# Mutating a nanobody against a Roadblock/LAMTOR2 domain

The target is a Roadblock/LAMTOR2 domain-containing protein from Roseovarius, possibly just one domain of it. Its site combines helical faces, a stretch of strand and nearby loops.

Target: MNIAEYLDQMRRDIPDCSLVSFGDLRTGLSLRASAADPLRQDQLEEILQHAAFTFSVSDALAATGETETADQQSAIVARPQGVLIFVRSPDEPSDVICCLCRDATAETRVVNGANKLFHGMAGGS

Starting nanobody: QVQLVESGGGLVQAGGSLRLSCAASGRIPGNSNMAWFRQAPGKEREFVAAVRWDGRKSYADSVKGRFTISRDNAKNTVFLQMNSLKPEDTAVYYCAAQGRARRGRLIINFFYWGQGTQVTVSS

Co-folded model of the target and the binder:
């Protein structure tokens, strides 16, 4: 299954998910996306910029000595309508999956789907 | 849903001062951290300053000594006092907040950010 087909399957498998995109945090390029409603490339890159910004906030705050355990791989951004859920690869932190979902209950499914993609991207074993 | 709204941006001459405000439209879950980021045209968004739930503050090296972050927890508001402004401080300034929500035994970090406010420093 190629990346485009996997992203389509992932989006369909997550309830109330209208976007799954794969991109590169370092370059700011959105590489592939599955969307219920078509998005322009600049809209996809704006979402990727928000992911980079969000992880920059998360990383800056983590350096201060956490008093509670937090997952550094994923982040949820609340919006007026829905949430953005970002998951970066632990092995290649510039790789990111960005999802637009109704609410944060999707987080576990998004993380699991993103991790399957990250582990499979080298063309299998 | 919580929204962050920035205000206080504008045009100022080099050496001048501005005070930015960012108000949350609702309660941010749990103990919250708040921060300012900025983005100049053609550049990547960069960290400016943060204030943590316990009051600890941090600053980017480029603004230390000139900018002061503060917060009013009663009003869910964060401020950025910007003194001795330079043309290189010209950017859109974004407010960000990190809230925390418990899901089972885990703490999940929620992030909120505003649409930005323009700061222009002329020489």
């Amino acid at each position: 299954m190629n990346i485009a087909e996997y992203l389509d399957q992932m989006r369909r498998d997550i309830p109330d998910c209208s976007l799954v995109s794969f991109g590169d945090l370092r370059t700011g390029l959105s590489l592939r996306a599955s969307a219920a409603d078509p998005l322009r490339q600049d809209q996809l890159e704006e979402i990727l910029q928000h992911a980079a910004f969000t992880f920059s906030v998360s990383d800056a705050l983590a350096a201060t000595g956490e008093t509670e355990t937090a997952d550094q791989q994923s982040a949820i951004v609340a919006r007026p309508q829905g949430v953005l859920i970002f998951v970066r690869s632990p092995d290649e932190p510039s790789d990111v999956i960005c999802c637009l979902c109704r609410d944060a209950t999707a987080e576990t499914r998004v993380v699991n789907g993103a991790n399957k993609l990250f582990h499979g991207m080298a063309g299998g074993s | 849903q919580v929204q962050l709204v920035e205000s206080g941006g504008g045009l100022v001459q080099a050496g001048g001062s501005l005070r930015l405000s960012c108000a949350a439209s609702g309660r941010i879950p749990g103990n919250s951290n708040m921060a300012w980021f900025r983005q100049a045209p053609g550049k990547e968004r960069e960290f400016v300053a943060a204030v943590r739930w316990d009051g600890r503050k941090s600053y980017a090296d480029s603004v230390k000594g000139r900018f002061t972050i503060s917060r009013d927890n009663a009003k869910n508001t964060v401020f950025l006092q910007m003194n001795s402004l330079k043309p290189e401080d010209t950017a859109v300034y974004y407010c960000a907040a990190q809230g925390r929500a418990r899901r089972g035994r885990l703490i999940i970090n929620f992030f909120y950010w505003g649409q930005g406010t323009q700061v222009t420093v002329s020489s």

Numbering is sequential along each chain, rather than by an antibody scheme, and residues are the nanobody's unless marked as the target's. Every structure and binding outcome here is computed rather than measured. Each mutant is built on and compared with the current lead, initially the starting nanobody.

## Mutant 1

Q: What does I108T do in CDR3?

A: I108T is predicted to be helpful and becomes the current lead. Isoleucine packs against target I76. Threonine keeps that contact and adds a hydrogen bond to target E107, so its hydroxyl probably suits this border between greasy and charged surface. R103 also gains a hydrogen bond to the backbone of target A104.

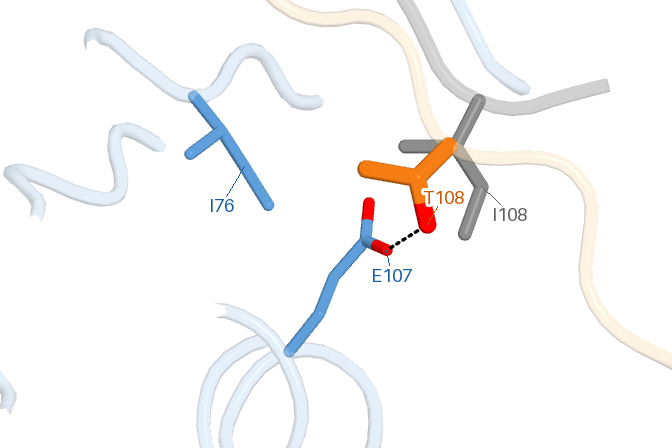
I108T beside target I76 and E107, with the old side chain gray, the new one orange and target residues blue. Each close-up shows one of several predicted models, with close polar atoms joined by dashes; the discussion ignores those that don't recur across predictions.

## Mutant 2

Q: How does N33F+F111E, in CDR1 and CDR3, fare?

A: Predicted affinity falls sharply, and no reliable pose emerges. In the lead, N33 touches target L61, while F111 covers target T54, V57, S58 and A75. Burying a charge on that largely nonpolar patch is plausibly costly, though N33F may contribute.

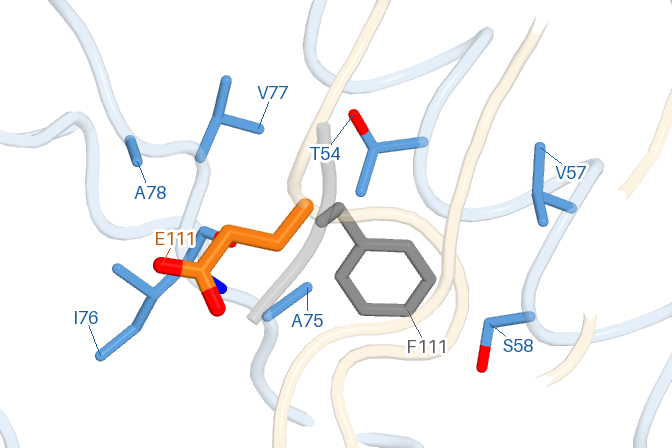
F111E laid onto the earlier design's pose, with target T54, V57, S58 and A75 through A78.

## Mutant 3

Q: What happens with N109W in CDR3?

A: N109W is predicted to be harmless, but no improvement, so the lead stands. Tryptophan adds packing on target Q72 and keeps the backbone hydrogen bond to target I76, which needs no particular side chain.

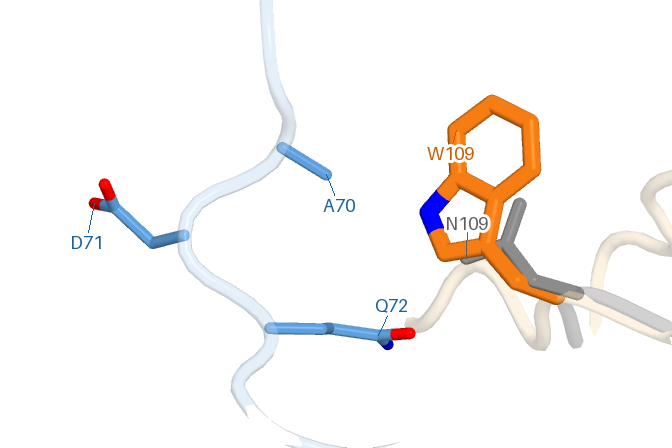
N109W with target A70, D71 and Q72.

## Mutant 4

Q: What about N109R+F111W, both in CDR3?

A: Predicted affinity barely moves. R109 forms a salt bridge with target E107, and W111 covers much the same patch as phenylalanine, trading target A75 for V77. However, R103 loses its hydrogen bond and T108 leaves target I76, so gains and losses may cancel.

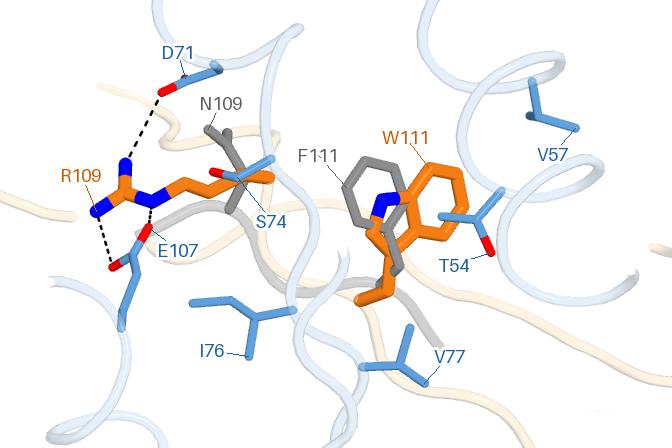
N109R+F111W with target T54, V57, S74, I76, V77 and E107.

## Mutant 5

Q: Does N109H change anything?

A: N109H leaves predicted affinity about level. Like tryptophan, histidine retains the backbone bond to target I76 and leans on target Q72, a contact that apparently adds little.

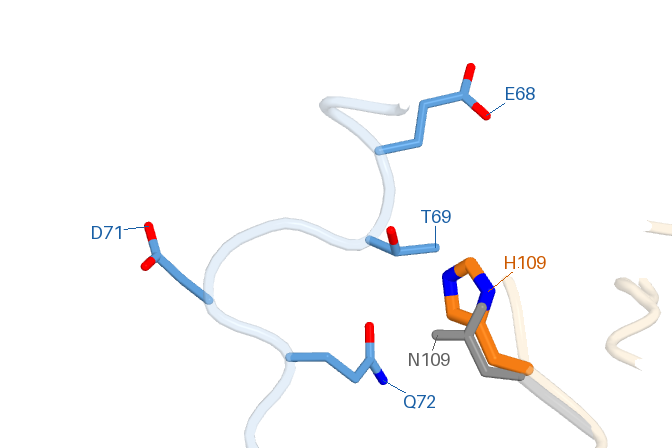
N109H with target E68, T69, D71 and Q72.

## Mutant 6

Q: What comes of F110I+F111I in CDR3?

A: This mutant is expected to be a weaker binder, and its pose is uncertain. In the lead, F110 rests on target I76 and A104, and F111 lies between helix and strand. Shrinking both rings at once may remove too much packing.

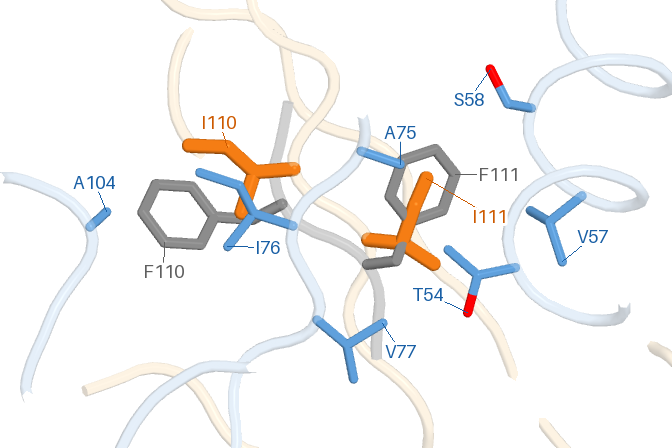
F110I+F111I with target T54, V57, S58, A75, I76, V77 and A104.

## Mutant 7

Q: How does N33S+Q98F, in CDR1 and CDR3, turn out?

A: The pair is predicted to be harmful. Both original residues touch target L61. F98 keeps that contact and adds target V57, but S33 finds no lasting partner, and F47, F110 and W113 each lose some packing. Neither mutation can be blamed alone.

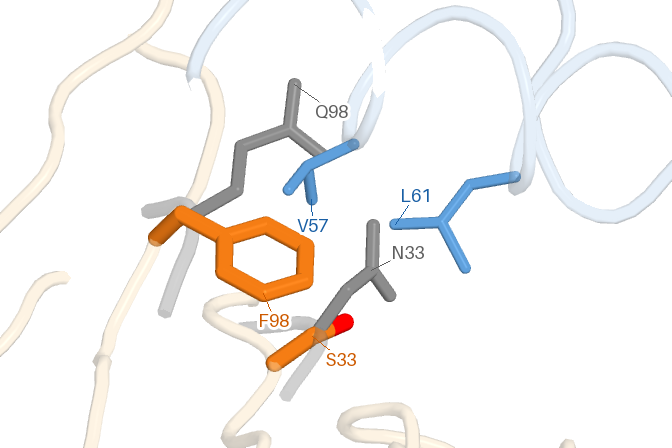
N33S+Q98F with target V57 and L61.

## Mutant 8

Q: What is the effect of D54N+F111S, in CDR2 and CDR3?

A: Predicted affinity drops steeply, with no trustworthy pose. D54N removes a negative charge near target E66, which ought to ease repulsion. Suspicion therefore falls on S111, probably too small and polar to cover target T54 and V57.

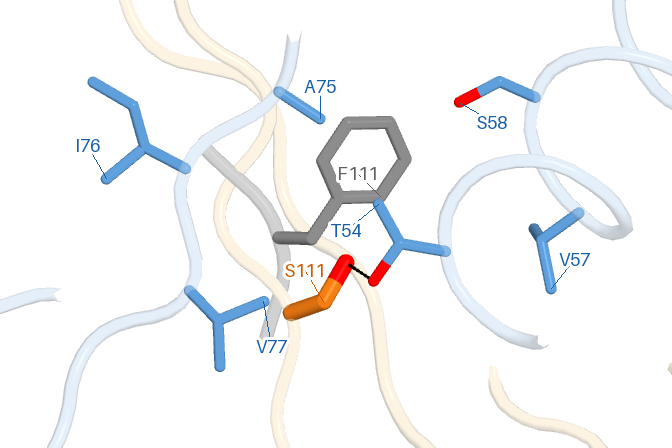
F111S with target T54, V57, S58, A75, I76 and V77.

## Mutant 9

Q: Where does N109H+F110I land?

A: The pair is predicted to be harmless, and the lead is unchanged. H109 now only grazes target Q72 and I76, while I110 stays on target I76 and swaps target A104 for A78. Since N109H alone is also neutral, position 110 seems not to need a ring here.

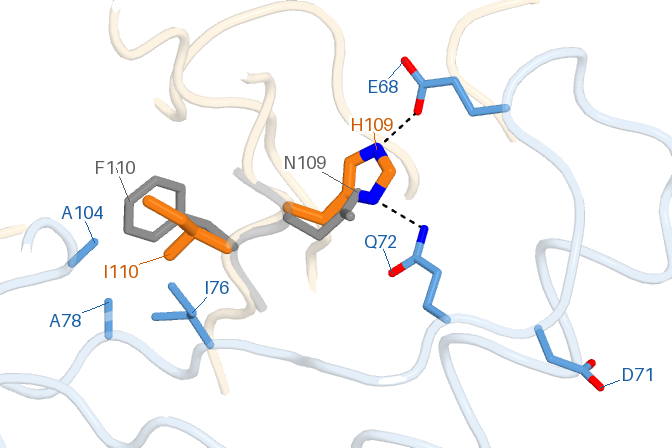
N109H+F110I with target E68, D71, Q72, I76, A78 and A104.

## Mutant 10

Q: What does R100I+F111I do in CDR3?

A: Predicted affinity rises, making this the current lead. R100's salt bridge to target D71 disappears, and I100 has no stable contact. I111 still packs on target T54 and V57 and bonds to the backbone of target I76. Meanwhile N109 gains a hydrogen bond to target S58 and packing on target A75, perhaps using room the ring vacates. Credit belongs to the pair, especially as F111I also appears in the weaker mutant 6.

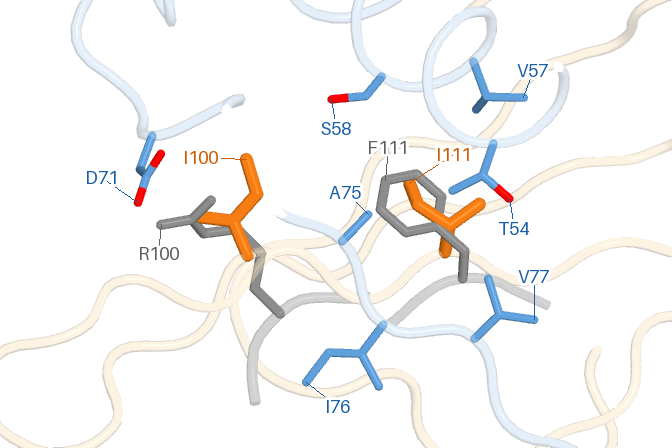
R100I+F111I with target T54, V57, S58, D71, A75, I76 and V77.

## Mutant 11

Q: How about Q98H+T108R in CDR3?

A: A much weaker binder is expected. H98 touches target L61 as glutamine does. R108 makes a salt bridge with target E107 but abandons target I76, and F47, A96 and L106 lose contacts. The long side chain may fit this spot poorly, though Q98H could share responsibility.

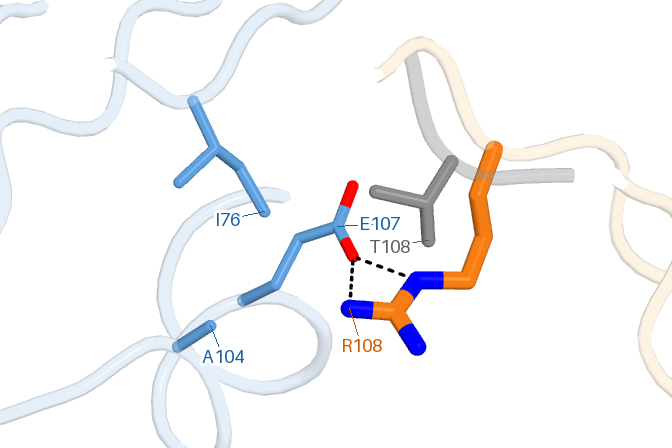
T108R with target I76, A104 and E107.

## Mutant 12

Q: What follows from R103H+I111L in CDR3?

A: These mutations are predicted to be very harmful together. L111 reproduces isoleucine's contacts, whereas H103 loses both arginine's salt bridge to target E107 and its hydrogen bond to the backbone of target A104. That points toward position 103, where histidine is shorter and mostly uncharged.

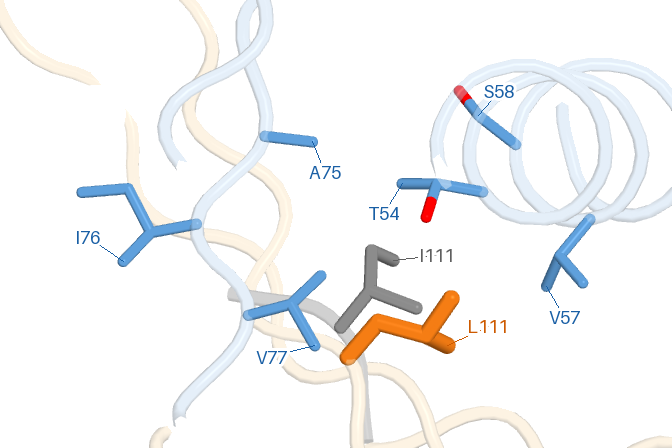
I111L with target T54, V57, S58, A75, I76 and V77.

## Mutant 13

Q: How does R103G+N109V, also in CDR3, perform?

A: Predicted affinity falls a long way. Glycine gives up R103's contacts. V109 keeps the backbone bond to target I76 but loses asparagine's contacts with target S58, S74 and A75. Either loss could matter.

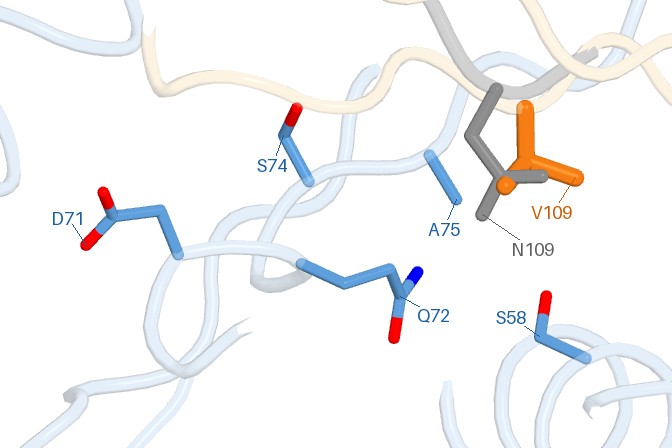
N109V with target S58, D71, Q72, S74 and A75.

## Mutant 14

Q: What happens when T108I restores the starting residue?

A: T108I is predicted to be strongly harmful. Isoleucine cannot donate threonine's hydrogen bond to target E107, and only brushes that residue and target I76. Nearby L106 and N109 lose packing too. Together with mutant 1, this suggests the hydroxyl helps seat the loop.

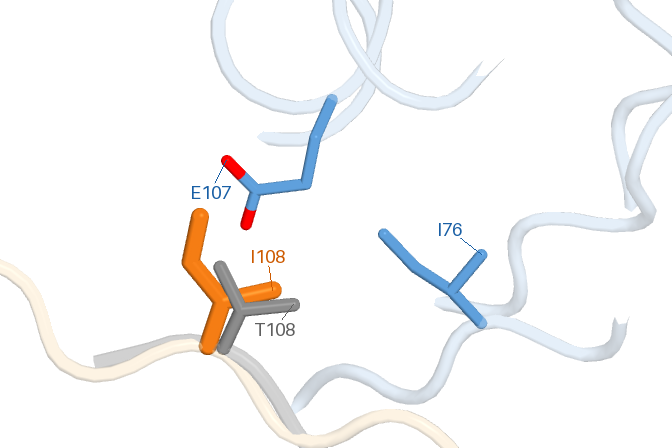
T108I with target I76 and E107.

## Mutant 15

Q: What does R52Y+R56Y do in CDR2?

A: This mutant is expected to bind far more weakly. Where R52 only skims the target, Y52 hydrogen bonds to target T64 and the backbone of target L61. But Y56 forfeits R56's salt bridge to target E66. Losing two positive charges beside an acidic stretch may outweigh the new bonds.

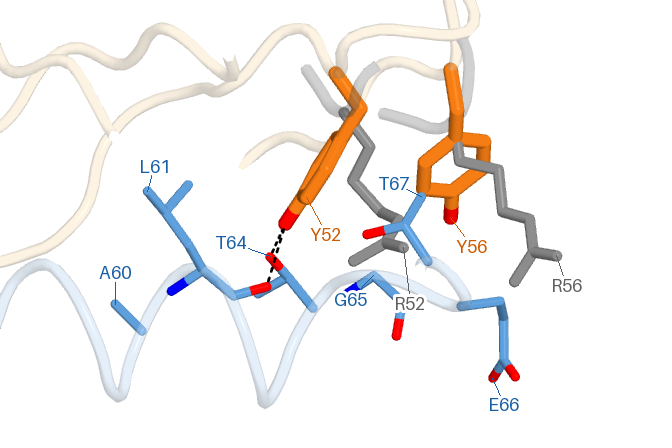
R52Y+R56Y with target A60, L61, T64, G65, E66 and T67.

## Mutant 16

Q: How does A96T+N109L fare in CDR3?

A: Predicted affinity rises, and this becomes the current lead. T96 loses alanine's contact with target V57. L109 packs on target F55 and A75, with backbone bonds to target S74 and I76. The pose shifts, and Q98 hydrogen bonds to target S58 in place of N109. Leucine reaching nonpolar surface is a plausible explanation, but neither mutation is tested alone.

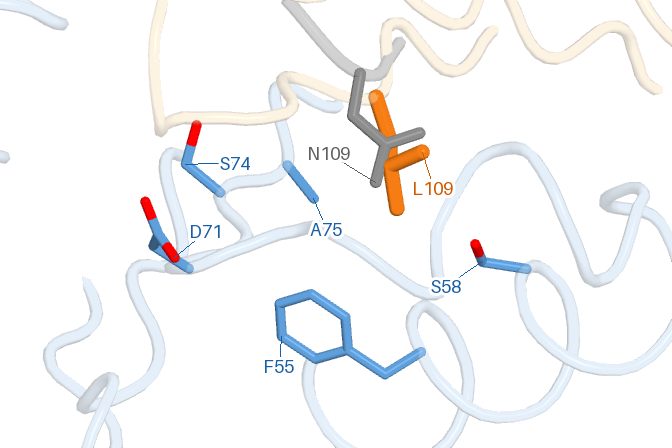
N109L with target F55, S58, D71, S74 and A75.

## The final design

Mutant 16 is the best overall, carrying A96T+R100I+T108 in place of I108, along with N109L+F111I. It is expected to be a much stronger binder than the start, and its interface is modelled with confidence.

Final nanobody: QVQLVESGGGLVQAGGSLRLSCAASGRIPGNSNMAWFRQAPGKEREFVAAVRWDGRKSYADSVKGRFTISRDNAKNTVFLQMNSLKPEDTAVYYCTAQGIARRGRLITLFIYWGQGTQVTVSS

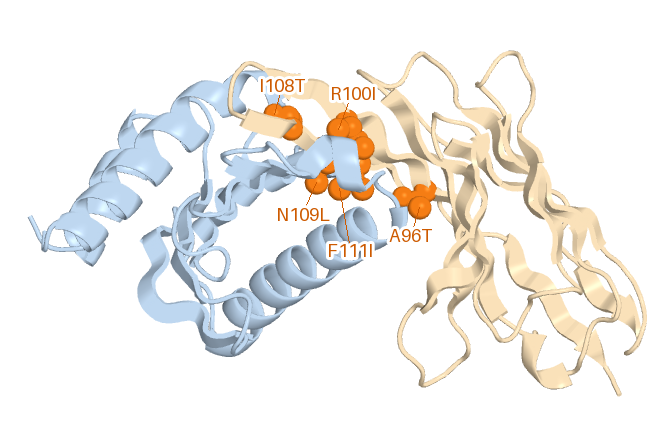
The final complex, with the target pale blue, the nanobody pale orange and side chains that differ from the start as orange spheres.

## What this target wants

The predictions favor a CDR3 that pairs like a strand with the target, with R105, I107, L109 and I111 making backbone bonds along target Q72 to A78. Framework residues F37, R45 and W113 cover target F53.

Position 108 has the clearest preference: threonine, which touches target I76 while hydrogen bonding to target E107. Position 109 tolerates varied side chains, and the best design has leucine against target F55 and A75. Positions 110 and 111 favor hydrophobic residues, the first on target I76 and the second near target T54.

The predictions discourage isoleucine at 108. Evidence from paired mutations also argues against arginine there, glutamate or serine at 111, and shrinking both rings at 110 and 111 with no other change. It favors keeping Q98 and the arginines at 52, 56 and 103, although those arginines are not among the final pose's contacts.